Q: The target is a thioredoxin family protein from Saccharibacillus, with this sequence: MRPPQHVRNSVRGQAGTCHLASRFHAGRRPQTRRGGAIAVVRESTERELLGWIEAGERRIIVFGHTPFCGTCRVARRMLEVVEQMNPEIDIYALDLNFAPEFIQKYRVRSTPSLSVFEPGTRGEPRTAYAMQSVPYLLDFIG

The starting minibinder is: PPSSAEMIYFFIENLKEEGPEAVREVLEDLIFFFNLDPDLRSKLEALYRKVKSSGSGDYEEEARELIRILEDYARELEREAAQ

In silico complex, binder last:
């Protein structure tokens, strides 16, 4: 049984294929915010999200991901921390393999992506593709 | 959005609520997903090595040490922000 290999250099932004995955324990850390466990970065469907975005009644934040995307796993964990830290942030995960209309309409160019739709916008999200850190994502979401 | 100090207090509260078993995950979140100043990073990395080499599930001492490190750092951040 080999001990985990530690790599601290800049190439490890994508280390989720080896080292970051091995750092996730079997038990998922429960989210506790003033009285309850809440599922974070909840998976949603294209139909739900398009409907909510079109209604424009509240902020909608979409994490675009695909299977077999190592950087998506790292980004997902960062967004889980973001959501745990700020209970008013709701992040919805969307599997882009099942979201061709979302991709075309909002011009999603790669994964992972984080798109922020403000209330009353005409479908013009702010989209980030570089998930640098938790503080960066908190600032981007605003 | 939370201040730097508020982000640190979130982890302190998480440790207190979830108990010593959260120590490893909190260290990993901080070390890999935050832009830590070098002194804090050094302290957290040293503690992380200690936690990884420990064989028991009893991290009470490490949790107290982590909380102390984070509390000191958060107070420093608050002092600097007040200036």
């Amino acid at each position: 049984m080999r001990p985990p290999q530690h790599v601290r250099n800049s190439v490890r932004g994508q280390a989720g294929t080896c080292h970051l995955a091995s750092r996730f324990h079997a038990g998922r850390r429960p989210q506790t915010r003033r009285g309850g466990a809440i599922a974070v970065v909840r998976e949603s469907t294209e139909r739900e999200l398009l409907g909510w975005i079109e209604a424009g009644e509240r902020r909608i934040i979409v994490f675009g991901h695909t299977p077999f995307c190592g950087t998506c796993r790292v980004a997902r964990r960062m967004l889980e921390v973001v959501e745990q830290m700020n209970p008013e942030i709701d992040i919805y995960a969307l599997d882009l393999n099942f979201a061709p209309e979302f991709i075309q309409k909002y011009r999603v160019r790669s994964t992972p992506s984080l798109s922020v739709f403000e209330p009353g916008t005409r479908g013009e999200p702010r989209t980030a593709y570089a998930m640098q850190s938790v503080p960066y994502l908190l600032d981007f979401i605003g | 959005p939370p201040s730097s100090a508020e982000m640190i207090y979130f982890f302190i509260e998480n440790l207190k609520e979830e108990g010593p078993e959260a120590v490893r995950e909190v260290l990993e979140d901080l070390i890999f997903f935050f832009n830590l100043d070098p002194d804090l990073r050094s302290k957290l990395e040293a503690l992380y090595r200690k936690v990884k080499s420990s064989g028991s599930g009893d991290y009470e001492e490490e949790a107290r040490e982590l909380i102390r490190i984070l509390e000191d750092y958060a107070r420093e951040l608050e002092r600097e922000a007040a200036q």

A: All structures and changes in binding described here are computed predictions, not measurements.

Q: What happens with leucine in place of the binder's Val26?

A: The candidate ranks lower. Neither side chain at this second-helix position keeps a steady hold on the target. The binder adopts a different pose, but the contacts do not explain the setback.

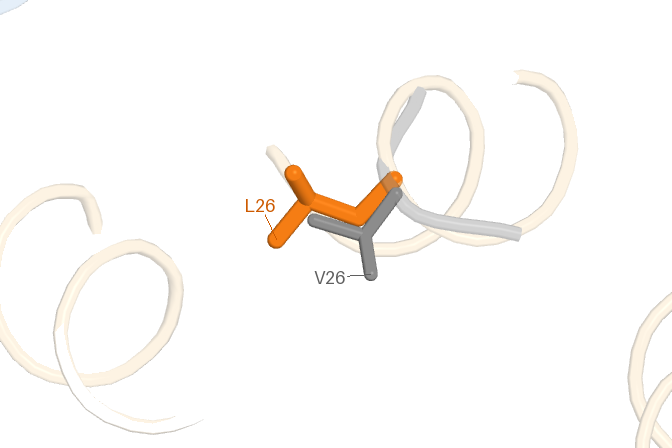
Leucine in place of Val26, with the old side chain gray and the new one orange; target residues, blue in these close-ups, are too distant to appear. Only one of the repeated predictions is pictured each time, with dashes for its possible hydrogen bonds; the text follows the consensus of the predictions, so the two can differ.

Q: And leucine in place of Arg24, in the same helix?

A: The calculation favors it, and it becomes the current lead. Position 24 makes no lasting target contact before or after, but the pose shifts and the binder's Phe33 gains packing against the target's Val74. The benefit may therefore be indirect.

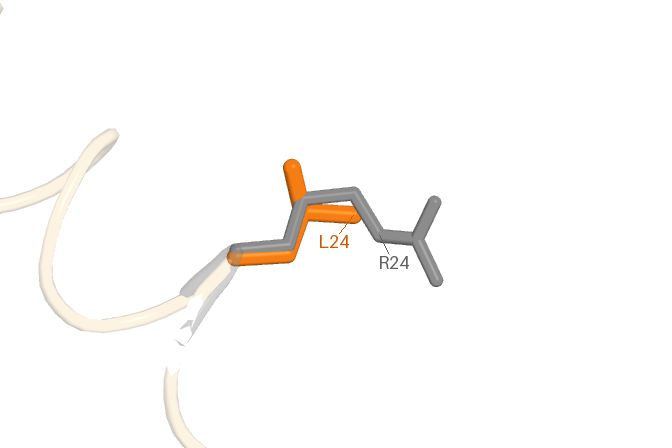
Leucine in place of Arg24, with no target residue near enough to draw.

Q: With Leu24 carried forward, what about asparagine in place of Pro1?

A: The prediction is about level, so the current lead stays. At the binder's N-terminus, proline rests against the target's Pro135 and Tyr136. In a different pose, asparagine hydrogen-bonds to the target's Asn86 and the backbone of Leu138, also packing against that leucine. The exchange appears roughly even.

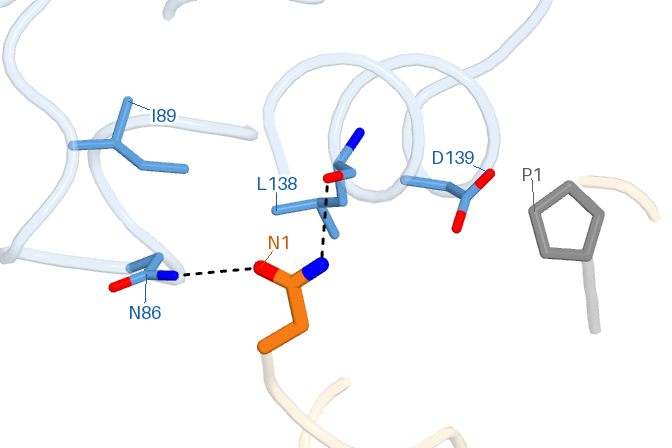
Asparagine in place of Pro1, with the target's Asn86, Ile89, Leu138 and Asp139.

Q: How about glutamine in place of Glu6, with methionines in place of Glu13 and Glu18?

A: The modelled interface deteriorates sharply. In the binder's first helix, Glu6 lies against the target's Phe24, Glu13 grazes Thr17 and Ala26, and Glu18 grazes Arg29. The pose shifts and no replacement holds a contact. Losing three negative charges may matter against this arginine-rich target, though no substitution is isolated.

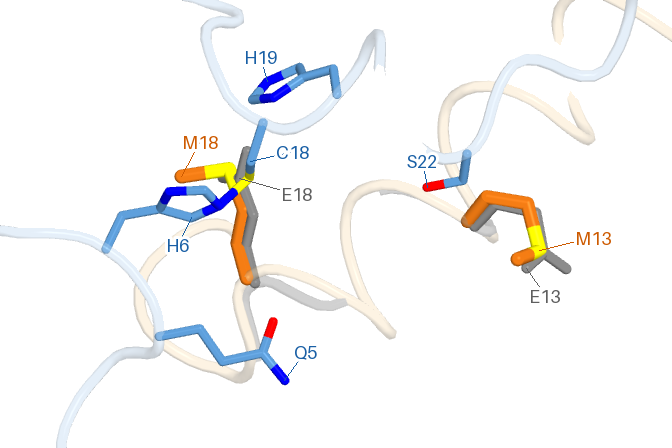
Methionines in place of Glu13 and Glu18, with the target's Gln5, His6, Cys18, His19 and Ser22.

Q: What of tryptophan in place of Ser3, aspartate in place of Asn14 and leucine in place of Glu25?

A: This candidate comes out far behind, with no reliable pose predicted. The binder's Ser3, near the N-terminus, and Asn14, in the first helix, only brush the target's Pro135 and Arg29, respectively. Glu25, in the second helix, forms a salt bridge with the target's Arg77. Leucine cannot, but the other substitutions could also be responsible.

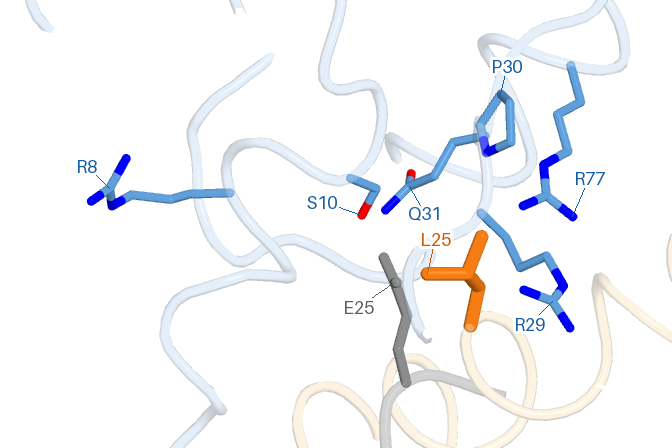
Leucine in place of Glu25, with target residues including Arg8, Arg29 and Arg77.

Q: Suppose there is alanine in place of Met7, serine in place of Glu17 and tryptophan in place of Glu25?

A: The calculation strongly disfavors that and finds no dependable pose. From the first helix, Met7 nestles against the target's Phe24, Met85, Pro135 and Leu138, a hydrophobic patch that alanine is probably too short to fill. The substitutions also remove Glu17, which hydrogen-bonds to the target's Gly27 backbone, and Glu25's charge pairing, so blame cannot be assigned.

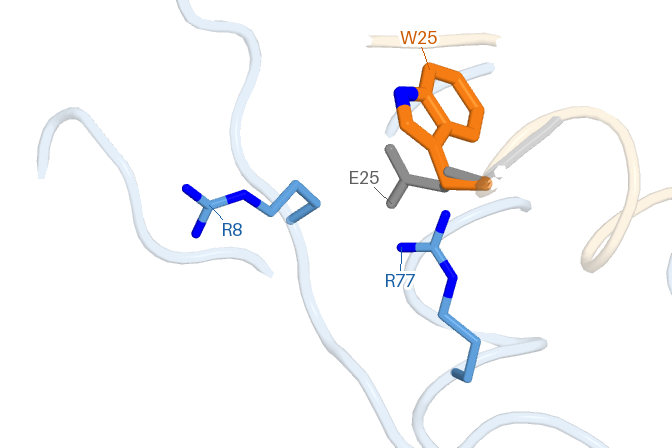
Tryptophan in place of Glu25, laid onto the earlier pose, with the target's Arg8 and Arg77.

Q: What about leucine in place of Phe33, alanine in place of Phe34 and asparagine in place of Glu78?

A: It ranks much lower, and its placement is uncertain. Phe33, ending the second helix, packs against the target's Val74, Arg77 and Met78 and shares a backbone hydrogen bond with Val134. Phe34, in the following loop, covers the target's Val81, Met85, Val134 and Pro135, while fourth-helix Glu78 scarcely reaches its His19. Shrinking both rings plausibly sacrifices too much nonpolar packing.

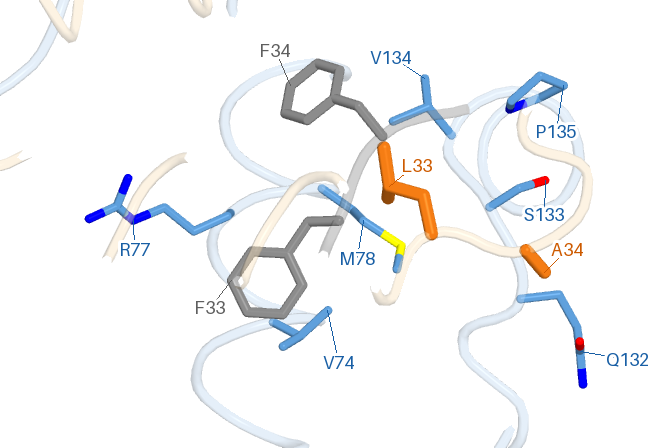
Leucine in place of Phe33 and alanine in place of Phe34, with target residues including Val74, Met78, Val134 and Pro135.

Q: And histidine in place of Tyr9?

A: That is expected to reduce affinity. The first-helix tyrosine leans on the target's His19, whereas histidine finds no steady partner and the pose changes. The larger ring may be better able to reach the target.

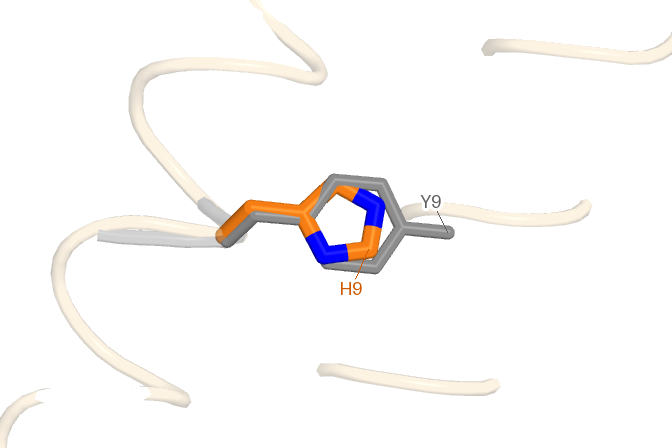
Histidine in place of Tyr9, with no target residue within drawing range.

Q: How does proline in place of Asn35 fare?

A: It falls behind in the prediction. In the loop after the second helix, asparagine just skims the target's Ser133 and Pro135. Proline packs against Pro135, but the binder takes a different pose, and the local contacts leave the loss unexplained.

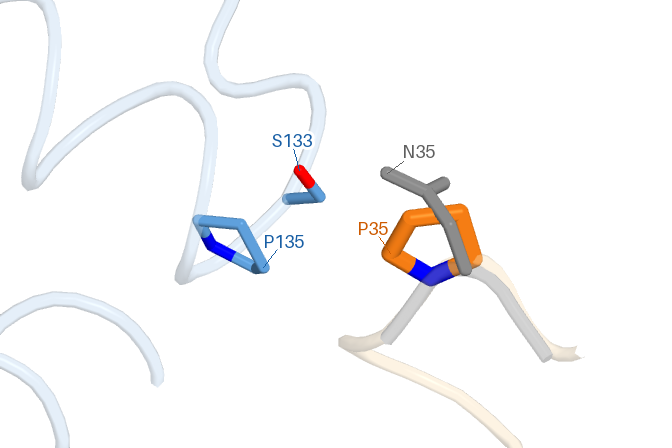
Proline in place of Asn35, with the target's Ser133 and Pro135.

Q: What does leucine in place of Asp29 do?

A: The modelled interface deteriorates greatly. This second-helix aspartate forms a salt bridge with the target's Arg77. In a shifted pose, leucine packs against the target's Leu20, Phe24 and Val81 instead. With only one substitution involved, this suggests that the charge pair is worth more than the added hydrophobic contact.

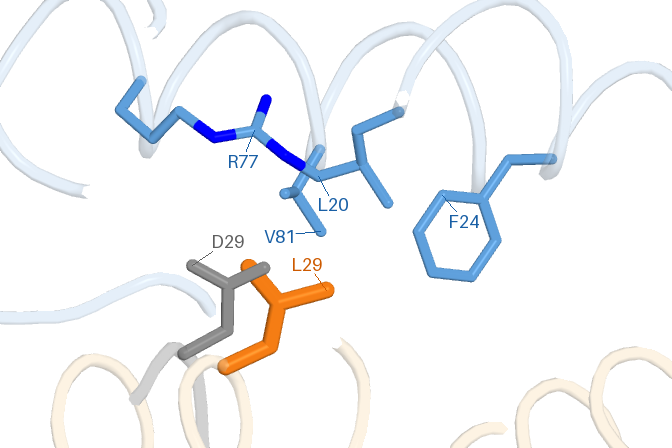
Leucine in place of Asp29, with the target's Leu20, Phe24, Arg77 and Val81.

Q: How about aspartate in place of Asn14, arginine in place of Glu25 and leucine in place of Phe32?

A: The candidate is heavily disfavored by the calculation. Arg25 puts a positive charge beside the target's Arg77, probably turning attraction into repulsion. Position 14 loses its faint touch on the target's Arg29, and second-helix position 32 has no steady contact either way. As the pose shifts, the binder's Phe33 trades packing on the target's Val74 for Val134. Individual effects remain unresolved.

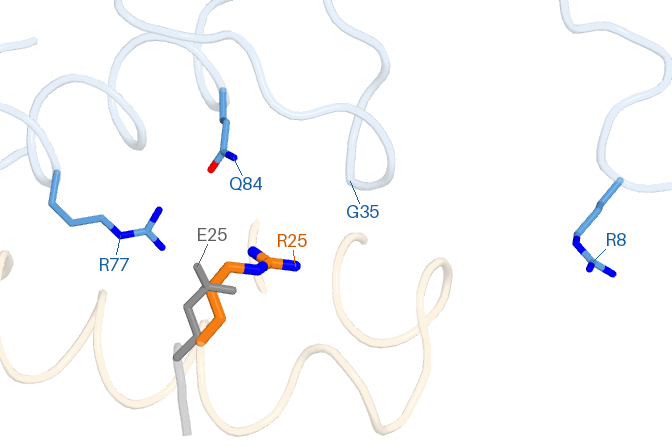
Arginine in place of Glu25, with the target's Arg8, Gly35, Arg77 and Gln84.

Q: And tyrosine in place of Glu17?

A: It ranks lower. The glutamate sits against the target's Ala26 and hydrogen-bonds to the Gly27 backbone. Tyrosine keeps neither contact and the pose shifts, so a bulky ring seems poorly suited to this target loop.

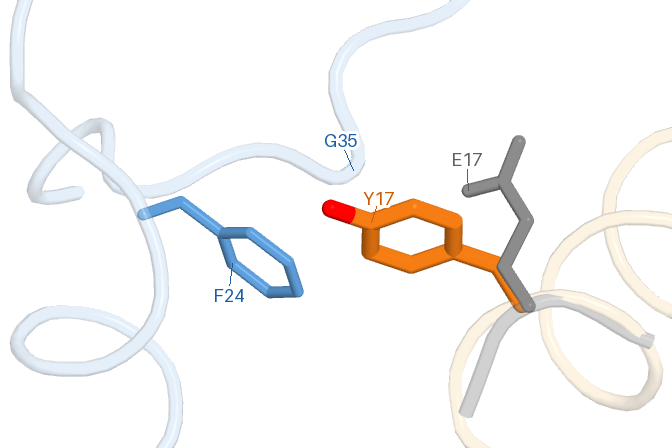
Tyrosine in place of Glu17, with the target's Phe24 and Gly35.

Q: What about asparagine in place of Pro1, glutamine in place of Glu25 and leucine in place of Phe33?

A: This combination comes out ahead in the prediction and becomes the current lead. In a shifted pose, Asn1 leaves the target's Pro135 and Tyr136 to pack on Leu138 and hydrogen-bond to its backbone. Gln25 gives up the salt bridge but still lies against the target's Arg77. Leu33 loses the target's Val74 while keeping Arg77, Met78 and the backbone bond to Val134. No single substitution earns the credit, but neither the charge at 25 nor the ring at 33 appears essential.

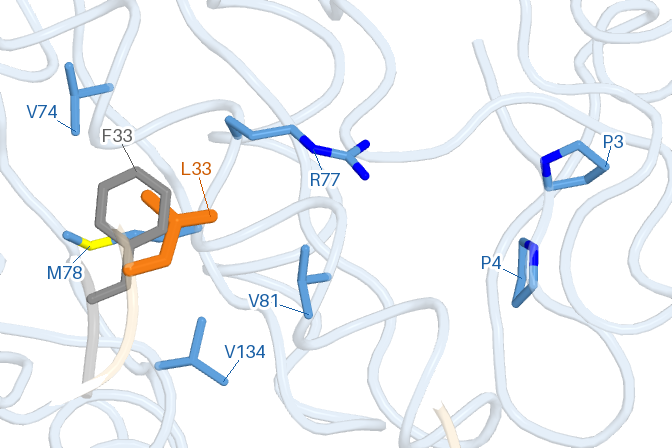
Leucine in place of Phe33, with target residues including Val74, Arg77, Met78 and Val134.

Q: Building on that, what of glutamine in place of Asn14, glutamate in place of Asp29 and isoleucine in place of Leu33?

A: The candidate ranks far lower and has no trustworthy pose. Asn14 has no steady contact to lose. Glutamate's extra length might misalign the salt bridge to the target's Arg77, and isoleucine, branched close to the backbone, might disturb the hydrogen bond to its Val134. Neither explanation is tested separately.

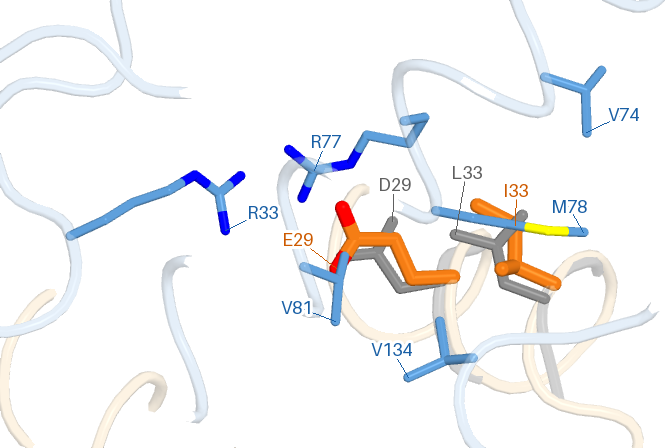
Isoleucine in place of Leu33 and glutamate in place of Asp29, laid onto the earlier pose, with target residues including Arg77, Met78 and Val134.

Q: And valine in place of Met7, tyrosine in place of Asn14 and lysine in place of Leu33?

A: Predicted binding suffers badly, and no convincing pose emerges. Valine has less reach than methionine toward the target's Met85, Pro135 and Leu138, while lysine would bring positive charge to its Arg77 and Met78. Either could hurt, as could adding bulk at position 14, where asparagine makes no lasting contact.

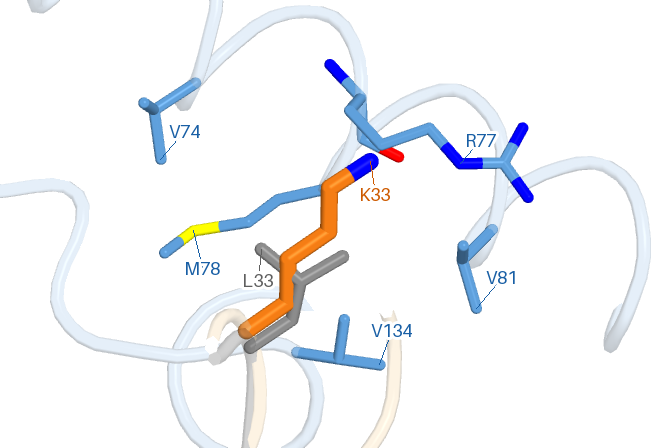
Lysine in place of Leu33, laid onto the earlier pose, with target residues including Arg77, Met78 and Val81.

Q: What happens with valine in place of Ile12 and prolines in place of Asn35 and Asp37?

A: The modelled interface improves, giving a new current lead. Pro35 packs against the target's Pro135, where asparagine only brushed Ser133. First-helix position 12 and loop position 37 have no steady contact before or after. The pose shifts: the binder's Asn1 and Pro2 leave the target's Leu138, and Asn1 instead packs on Pro135 and Tyr136 and hydrogen-bonds to Asp139. The prolines may stiffen the loop helpfully, but Pro35 alone ranked lower on an earlier lead, so context appears to matter.

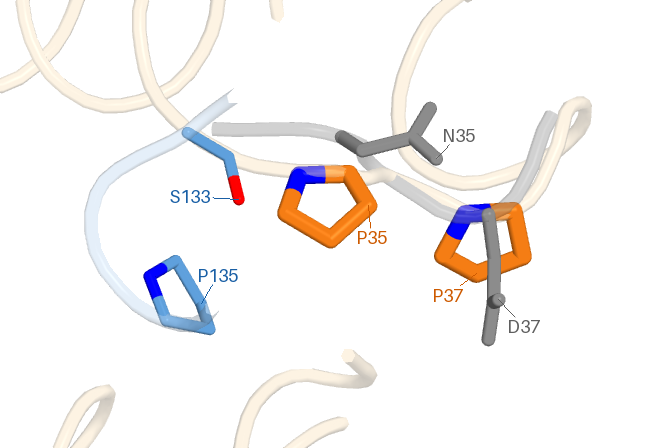
Prolines in place of Asn35 and Asp37, with the target's Ser133 and Pro135.

Q: Which design is best overall?

A: That last candidate, which carries Asn1, Val12, Leu24, Gln25, Leu33, Pro35 and Pro37. It ranks far above the start, and its interface is predicted with confidence. Its sequence is: NPSSAEMIYFFVENLKEEGPEAVLQVLEDLIFLFPLPPDLRSKLEALYRKVKSSGSGDYEEEARELIRILEDYARELEREAAQ

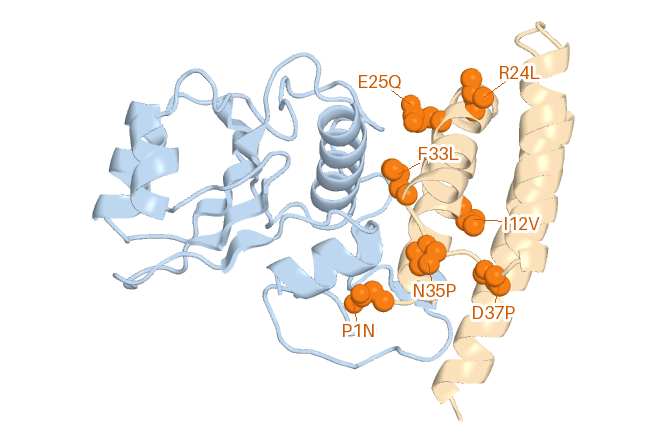
The final complex, with the target pale blue, the binder pale orange and side chains that differ from the start as orange spheres.

Q: What does this target want from a binder?

A: The predictions favor large nonpolar side chains at binder positions 7, 10, 11 and 34, here methionine and phenylalanines, over the target's patch around Val81, Met85, Pro135 and Leu138. Leucine or phenylalanine at 33 suits the target's Met78 while keeping the backbone bond to Val134. Beside the target's Arg77, they favor aspartate at 29 and accept glutamate or glutamine at 25.

At the edges, the binder's Glu6 pairs with the target's Arg23, Glu13 and Glu17 meet the loop at Ala26 and Gly27, and Asn1 reaches Asp139. Tyrosine is preferred to histidine at 9, and proline at 35 is favored only in combination.

The calculations argue against leucine at 26 or 29 and tyrosine at 17. Less certainly, since these substitutions come in groups, they discourage shrinking Met7 or Phe34, stripping the first helix of its glutamates, and placing positive charge near the target's Arg77.